# Substitutions in a minibinder against a MoaD family protein

The surface this binder covers is a stretch of β-sheet with exposed phenylalanines, bordered by a helix bearing charged side chains, polar loops and a glycine-rich tail. It belongs to a MoaD family protein from Methanosarcinaceae.

Target sequence: MANVKVKLFANLREIAQTSSLSLTGDSVKEVLLSLTEQYPALKELVFEAGTDAKLCGYINVFLNGNNIKHMEGLETVLSDDDELGIFPPVSGG

The starting design is a helical minibinder of 94 residues: SIIALIIRALLKAAKKGESKAALKIMKRLLDYVELSENQLDSLLFIAQVILDKENDEEILKTLEEFIKEYKEETGDSFAELVINRIEEKLEELQ

Predicted starting complex, target first:
Amino acid sequence: MANVKVKLFANLREIAQTSSLSLTGDSVKEVLLSLTEQYPALKELVFEAGTDAKLCGYINVFLNGNNIKHMEGLETVLSDDDELGIFPPVSGG
Amino acid sequence: SIIALIIRALLKAAKKGESKAALKIMKRLLDYVELSENQLDSLLFIAQVILDKENDEEILKTLEEFIKEYKEETGDSFAELVINRIEEKLEELQ
């Protein structure tokens, strides 16, 4: 299990009332499941309704500056000290 | 606000691959406008959209200069990860 830093941007930060936290998991999916279990208000912003197998299409997740859609998506394997950045849709303000 | 409209237009431009024009305006916003924390987050995201699509060395160098300035202004450690990714991509072009 990798120890991973998760950074929340924009309104996700406001909803969780924190900008970053440490979670553990072997994959992006496991870490995001842990995140949404700890902060249930994030669940329907991060995962599509009725499933925890698919990211909402408007959420972007970056692993160390790379969008996971160009990697293995939710199945992307994590290493210790990896950092995920989670960006919601751009509101402009 | 007018800044909100500009930021949404910049995202559209970045998604269309109009990276040079978008970066020029993003740099002016960073230099001359007092941006909110959420607006700064939006610029970081747009920079990553540009990075995602871009393979032109000159544009990538311009993007790196923008992110270095962004990091200096905001102190955001996540920007360092974006800089590292840009440098990796530049090395791949060499």
């Amino acid at each position: 299990m990798a120890n991973v830093k998760v950074k929340l941007f924009a309104n996700l930060r406001e909803i969780a009332q924190t900008s970053s936290l440490s979670l553990t998991g072997d994959s992006v999916k496991e870490v995001l499941l842990s995140l949404t279990e700890q902060y249930p208000a994030l669940k329907e912003l991060v995962f599509e309704a009725g499933t925890d197998a698919k990211l909402c299409g408007y959420i972007n997740v970056f692993l160390n500056g790379n969008n996971i859609k160009h990697m293995e998506g939710l199945e992307t394997v994590l290493s210790d000290d990896d950092e995920l950045g989670i960006f919601p849709p751009v509101s402009g303000g | 606000s007018i800044i909100a409209l500009i930021i949404r237009a910049l995202l559209k431009a970045a998604k269309k691959g109009e990276s040079k024009a978008a970066l020029k305006i993003m740099k002016r916003l960073l230099d001359y406008v007092e941006l909110s924390e959420n607006q700064l987050d939006s610029l970081l995201f747009i920079a990553q959209v540009i990075l995602d699509k871009e393979n032109d060395e000159e544009i990538l160098k311009t993007l790196e200069e923008f992110i270095k300035e962004y990091k200096e202004e905001t102190g955001d450690s996540f920007a360092e990860l974006v800089i590292n990714r840009i440098e990796e991509k530049l090395e791949e072009l060499q």

All structures and outcomes here are computed, and none has been confirmed by experiment. Each variant is built on and compared with the template, meaning the best design so far. Substitutions always refer to the binder.

## The target's tail, sheet and helix

Does A4Q+L44M make this a weaker binder? Yes, it is predicted to be weaker. In the template, A4 on helix 1 rests against target G92, and L44 on helix 3 lies on target F9 and F87. The variant cannot be placed reliably on the target, so its contacts offer no explanation, and neither substitution can be blamed alone.

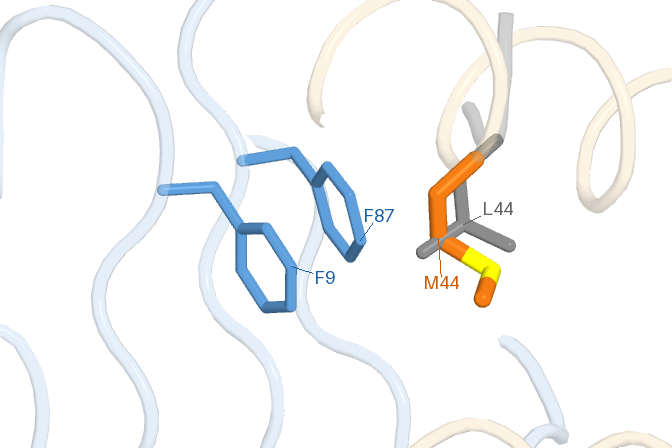
L44M is shown with the old side chain gray, the new one orange, and target F9 and F87 blue. Here and below, any dashes link polar atoms that lie close in one sampled model; only those that persist from model to model count as bonds in the text.

Is it true that the A4F+S77Y variant and the template bind about equally? No, the variant is predicted to bind worse. Binder position 4 trades target G92 for S91. Position 77, which only grazed target K5 and K7, now leans on target E83, while binder F78 loses that contact. The tyrosine may displace its neighbor, though either substitution could be responsible.

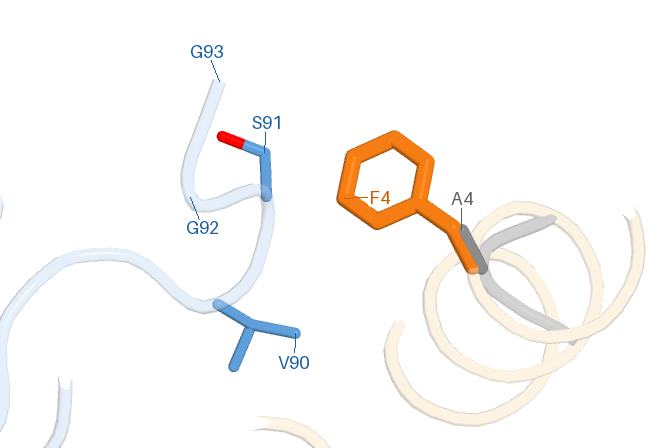
A4F appears beside target V90, S91, G92 and G93.

Is D41F deleterious to binding? Yes, severely so in the prediction. Binder D41 touches target F9, hydrogen-bonds to the backbone of A10 and forms a salt bridge with R13. No trustworthy arrangement emerges for the variant, but phenylalanine can make neither polar interaction, which probably accounts for the loss.

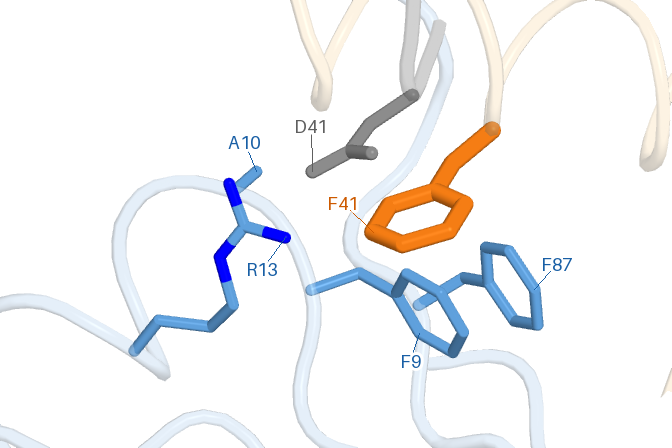
D41F is drawn with target F9, A10, R13 and F87.

Does the E37Y variant hold on to the target more tightly? Seemingly not; its predicted grip loosens greatly. Binder E37 lies along target R13 and pairs with its charge. The variant's placement is uncertain, but a neutral tyrosine cannot form a salt bridge, suggesting that this pairing matters too.

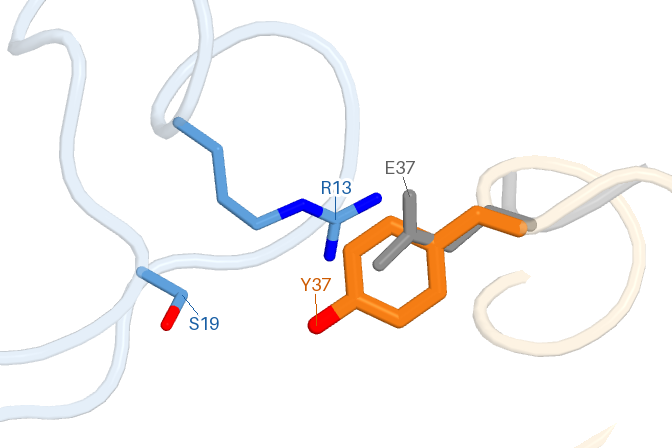
E37Y is shown near target R13 and S19.

## The edge of the sheet and its neighboring loop

Which direction does binding move with L81H? Sharply upward, by prediction. On binder helix 5, L81 sits against target N64 and E83. Histidine keeps both contacts and adds a hydrogen bond to E83, so it likely suits this polar patch better than a hydrocarbon does. L81H joins the template.

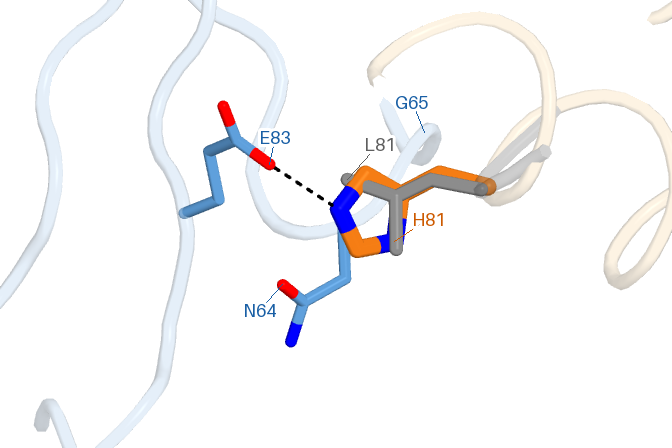
L81H appears with target N64, G65 and E83.

Does R85K weaken the binder? Yes, predicted binding is much weaker. Binder R85, on helix 5, lies over target G65 and N66; lysine touches only N66, hydrogen-bonding to it. Elsewhere, binder D52 loses its salt bridge to target K69 and its packing against H70. Keeping the charge is apparently not enough to preserve the fit along this loop.

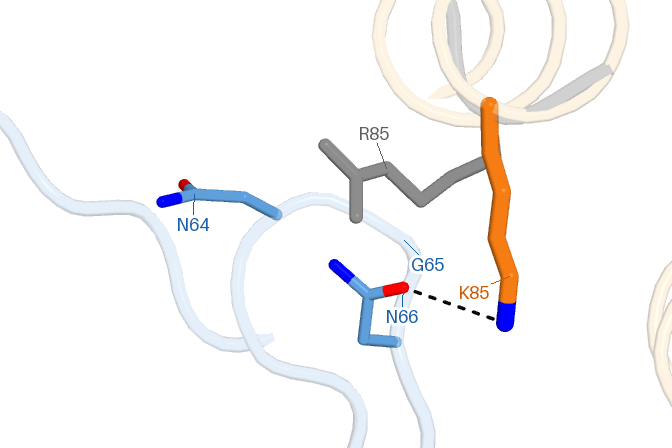
R85K is drawn beside target N64, G65 and N66.

## The tail and helix at the rim

Do the I7K variant and the template bind about equally? No, the variant is computed to bind far worse. In this template, I7 on helix 1 merely brushes target V90, and lysine brushes V90 and S91. Binder S42 loses target V90, and binder R85 loses target G65. These changes hardly explain so large a drop; perhaps the charge disturbs the binder's own packing.

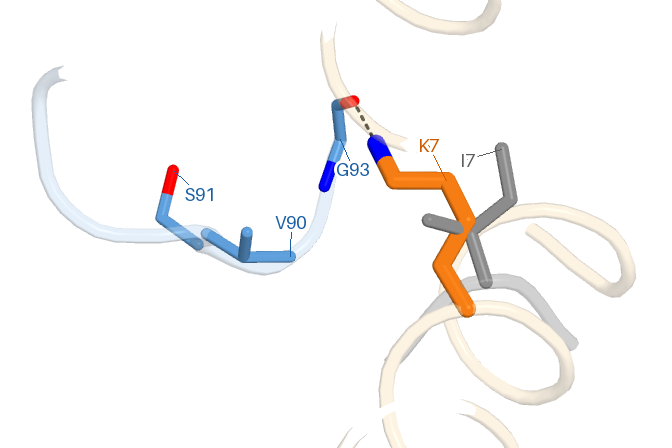
I7K is shown with target V90, S91 and G93.

Is D41A harmful to binding? Yes, it is predicted to be very harmful. Alanine touches target F9 and A10 but gives up the backbone hydrogen bond and the R13 salt bridge. Binder N38 gains a bond to the backbone of target N11 but loses those to R13 and E14, and binder E37 stops packing against R13. With both small and large replacements failing, the carboxylate itself seems important.

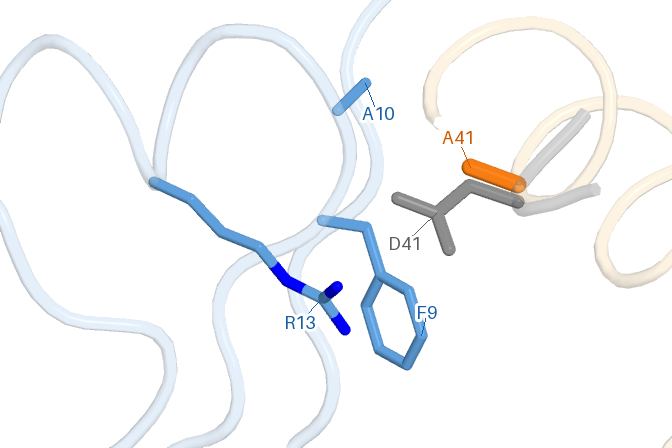
D41A appears next to target F9, A10 and R13.

## The aromatic center and its borders

Does the F45E+H81R variant grip the target more tightly? Seemingly not; its modelled hold is far looser. Binder F45, on helix 3, spans target N60, F62, F87 and V90, whereas glutamate only bonds to N60 and touches F87. Binder Q48 also loses F87. Arginine at 81 forms a salt bridge with target E83 and hydrogen bonds to target N64 and the D81 backbone. Lost aromatic packing plausibly outweighs these gains, but neither substitution is tested alone.

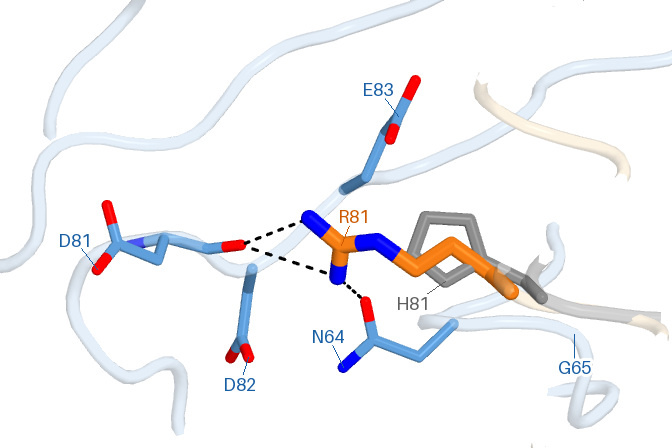
H81R is drawn with target N64, G65, D81, D82 and E83.

Which way does binding move with Q48M+D52E? Upward, in the prediction. Both positions lie on helix 3. Methionine covers target F62 and F87 as glutamine did, presumably offering the rings a more hydrophobic partner. Glutamate keeps the salt bridge to target K69 and the packing on H70, but hydrogen-bonds to N67 instead of H70. Binder R85 gains a bond to the backbone of target N64, while binder F78 loses target F62. The credit cannot be divided, and both substitutions enter the template.

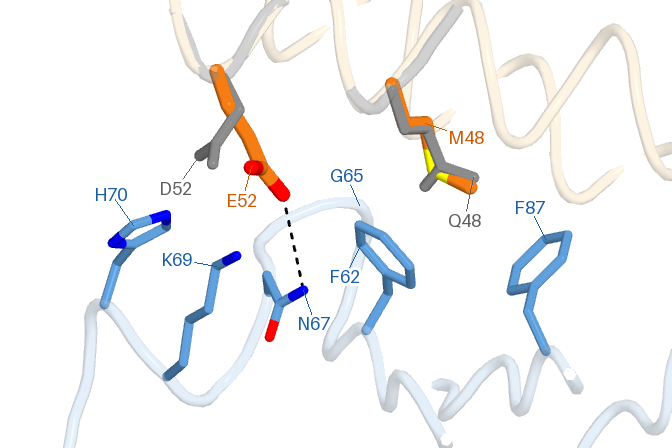
Q48M+D52E is shown among target F62, G65, N67, K69, H70 and F87.

Does F78H make the binder weaker? Yes, far weaker by prediction. Binder F78, on helix 5, covers target F9, E83, G85 and F87; histidine retains only F9 and E83. Binder I7, R8 and Q39 also lose contacts with the target's tail. A smaller, more polar ring probably fills this part of the sheet poorly.

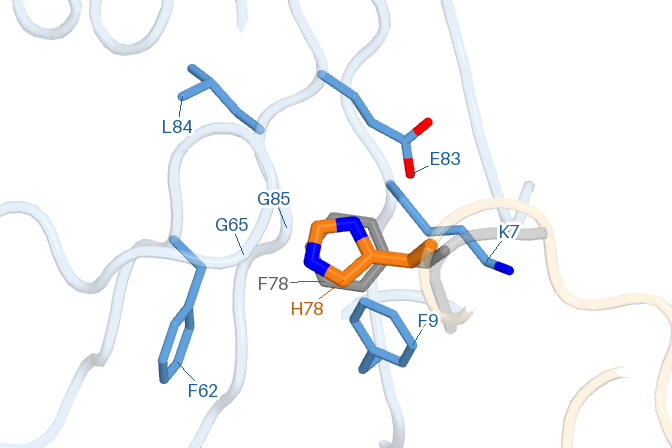
F78H appears with target residues including F9, F62, E83 and G85.

Is it true that L11Q+M48L leaves binding about equal to the template's? No, predicted binding is much worse. Binder position 11, on helix 1, still touches target V90, and leucine at 48 keeps target F62 and F87 while adding G65. Hydrogen bonds appear elsewhere, but binder R8 and Q39 lose tail contacts, and binder N38 loses target A10. A polar glutamine beside valine may be costly, though the contacts single out neither substitution.

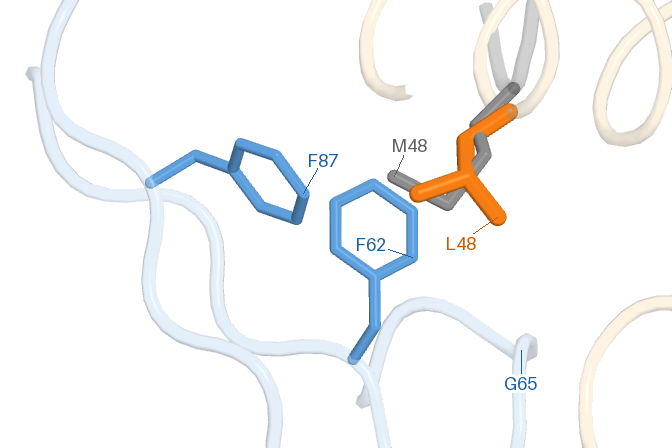
M48L is drawn against target F62, G65 and F87.

Is L44Y deleterious? Yes, it is predicted to be strongly so. Tyrosine meets target F9 and F87 just as leucine does. Binder F78, however, shifts from target F87 to F62, binder R85 moves its hydrogen bond from target N64 to N66, and binder Q39 loses its bond to target G92. The larger ring may crowd the center and nudge its neighbors.

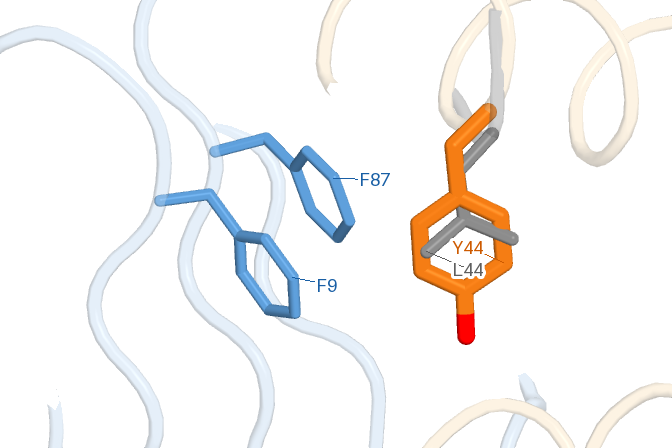
L44Y is shown beside target F9 and F87.

## Binder helix 5 and the loop before it

Does the R85N variant hold the target more tightly? Seemingly yes; its predicted grip improves. Asparagine keeps the hydrogen bond to the backbone of target N64 and gives up arginine's packing on G65 and N66. Binder M48 and F78 now reach target G65, although F78 leaves target F87. A short, neutral side chain may let this loop settle closer than arginine or lysine allows. R85N is carried forward.

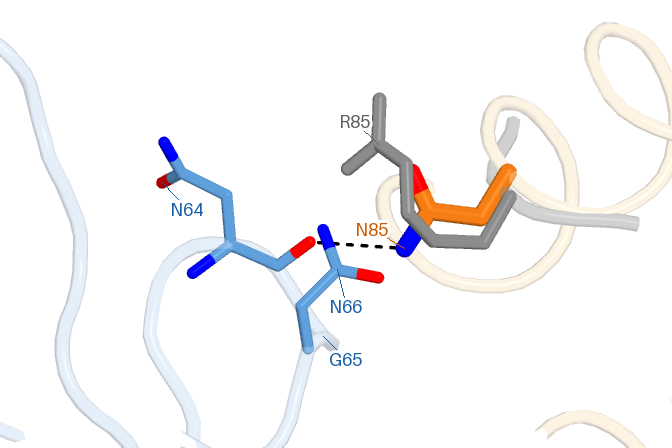
R85N appears with target N64, G65 and N66.

Where does binding go with F78M+H81W? Steeply downward, as computed. Tryptophan reproduces histidine's contacts, including the hydrogen bond to target E83. Methionine touches target N64 and E83 but abandons F9, F62, G65 and G85. Binder R8 and Q39 lose tail contacts, while binder E52 and S77 gain polar ones. Losing the phenyl ring is a likely cause, given F78H, but tryptophan's bulk may contribute.

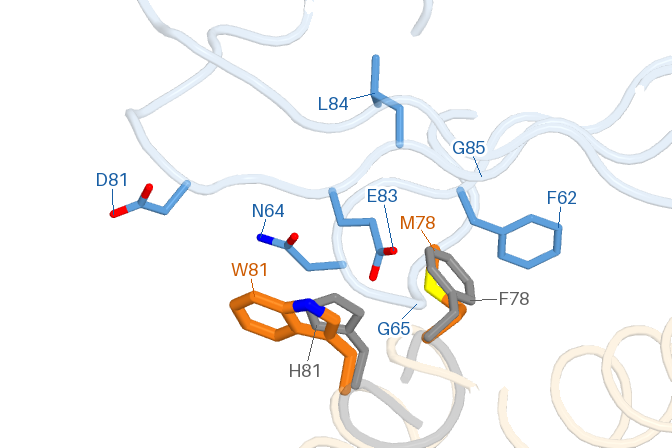
F78M+H81W is drawn with target residues including F62, N64, G65, E83 and G85.

Does L11Y+D76E make this a weaker binder? No, predicted binding is essentially unchanged. Tyrosine takes over leucine's contact with target V90. In the binder's loop, glutamate preserves the salt bridge to target K7 and also touches F9. Binder S77 and F78 gain contacts, while binder S42 loses V90. Each replacement seems to do its predecessor's job, and the template stays as it is.

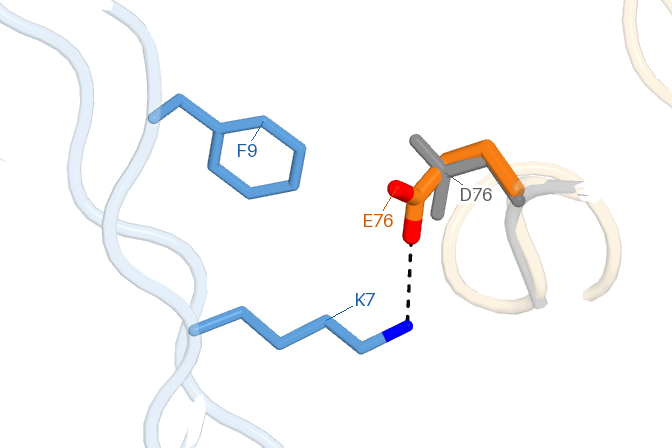
D76E is shown near target K7 and F9.

Do the D76Y variant and the template bind about equally? No, the variant is predicted to bind far worse. Binder D76 pairs with target K7, whereas tyrosine finds no lasting partner on the target. Since the variant carrying glutamate is tolerated, negative charge is probably what this position supplies.

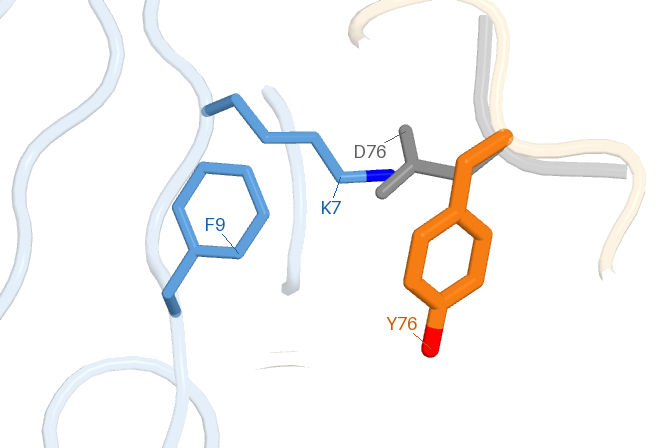
D76Y appears near target K7 and F9.

## The whole interface

The best design carries Q48M+D52E+L81H+R85N and is predicted to bind far better than the starting design, with a confidently modelled interface.

Its sequence is: SIIALIIRALLKAAKKGESKAALKIMKRLLDYVELSENQLDSLLFIAMVILEKENDEEILKTLEEFIKEYKEETGDSFAEHVINNIEEKLEELQ

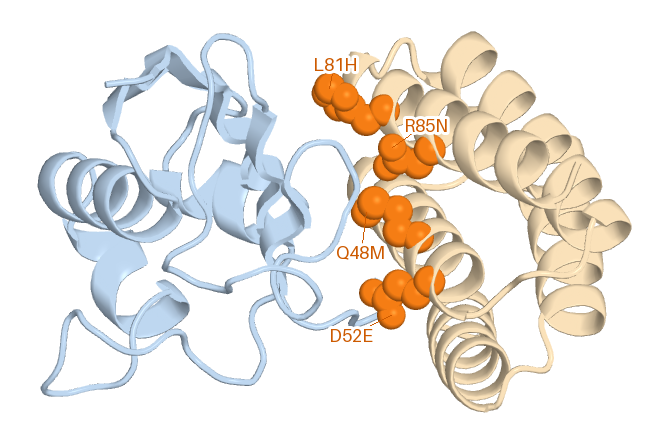
The final complex shows the target pale blue, the binder pale orange, and side chains that differ from the start as orange spheres.

The predictions favor a hydrophobic center, with binder L44, F45, M48 and F78 covering target F9, F62 and F87. Phenylalanine is preferred at 78 and leucine at 44; support for F45 and M48 comes only from paired substitutions.

Around that center, they favor acids facing the target's basic residues: binder E37 and D41 at target R13, and aspartate or glutamate at binder position 76 for target K7. The polar border suits binder H81 bonding to target E83 and a short N85 bonding to the backbone of target N64. Binder E52, introduced together with M48, lies against target H70.

The predictions disfavor removing those acids, placing lysine at binder position 7 or 85, and putting tyrosine or histidine in the hydrophobic center. Variants that enlarge binder A4 beside the target's tail also fare worse, though always alongside another substitution. Overall, they favor matching each patch's chemistry over simply adding bulk.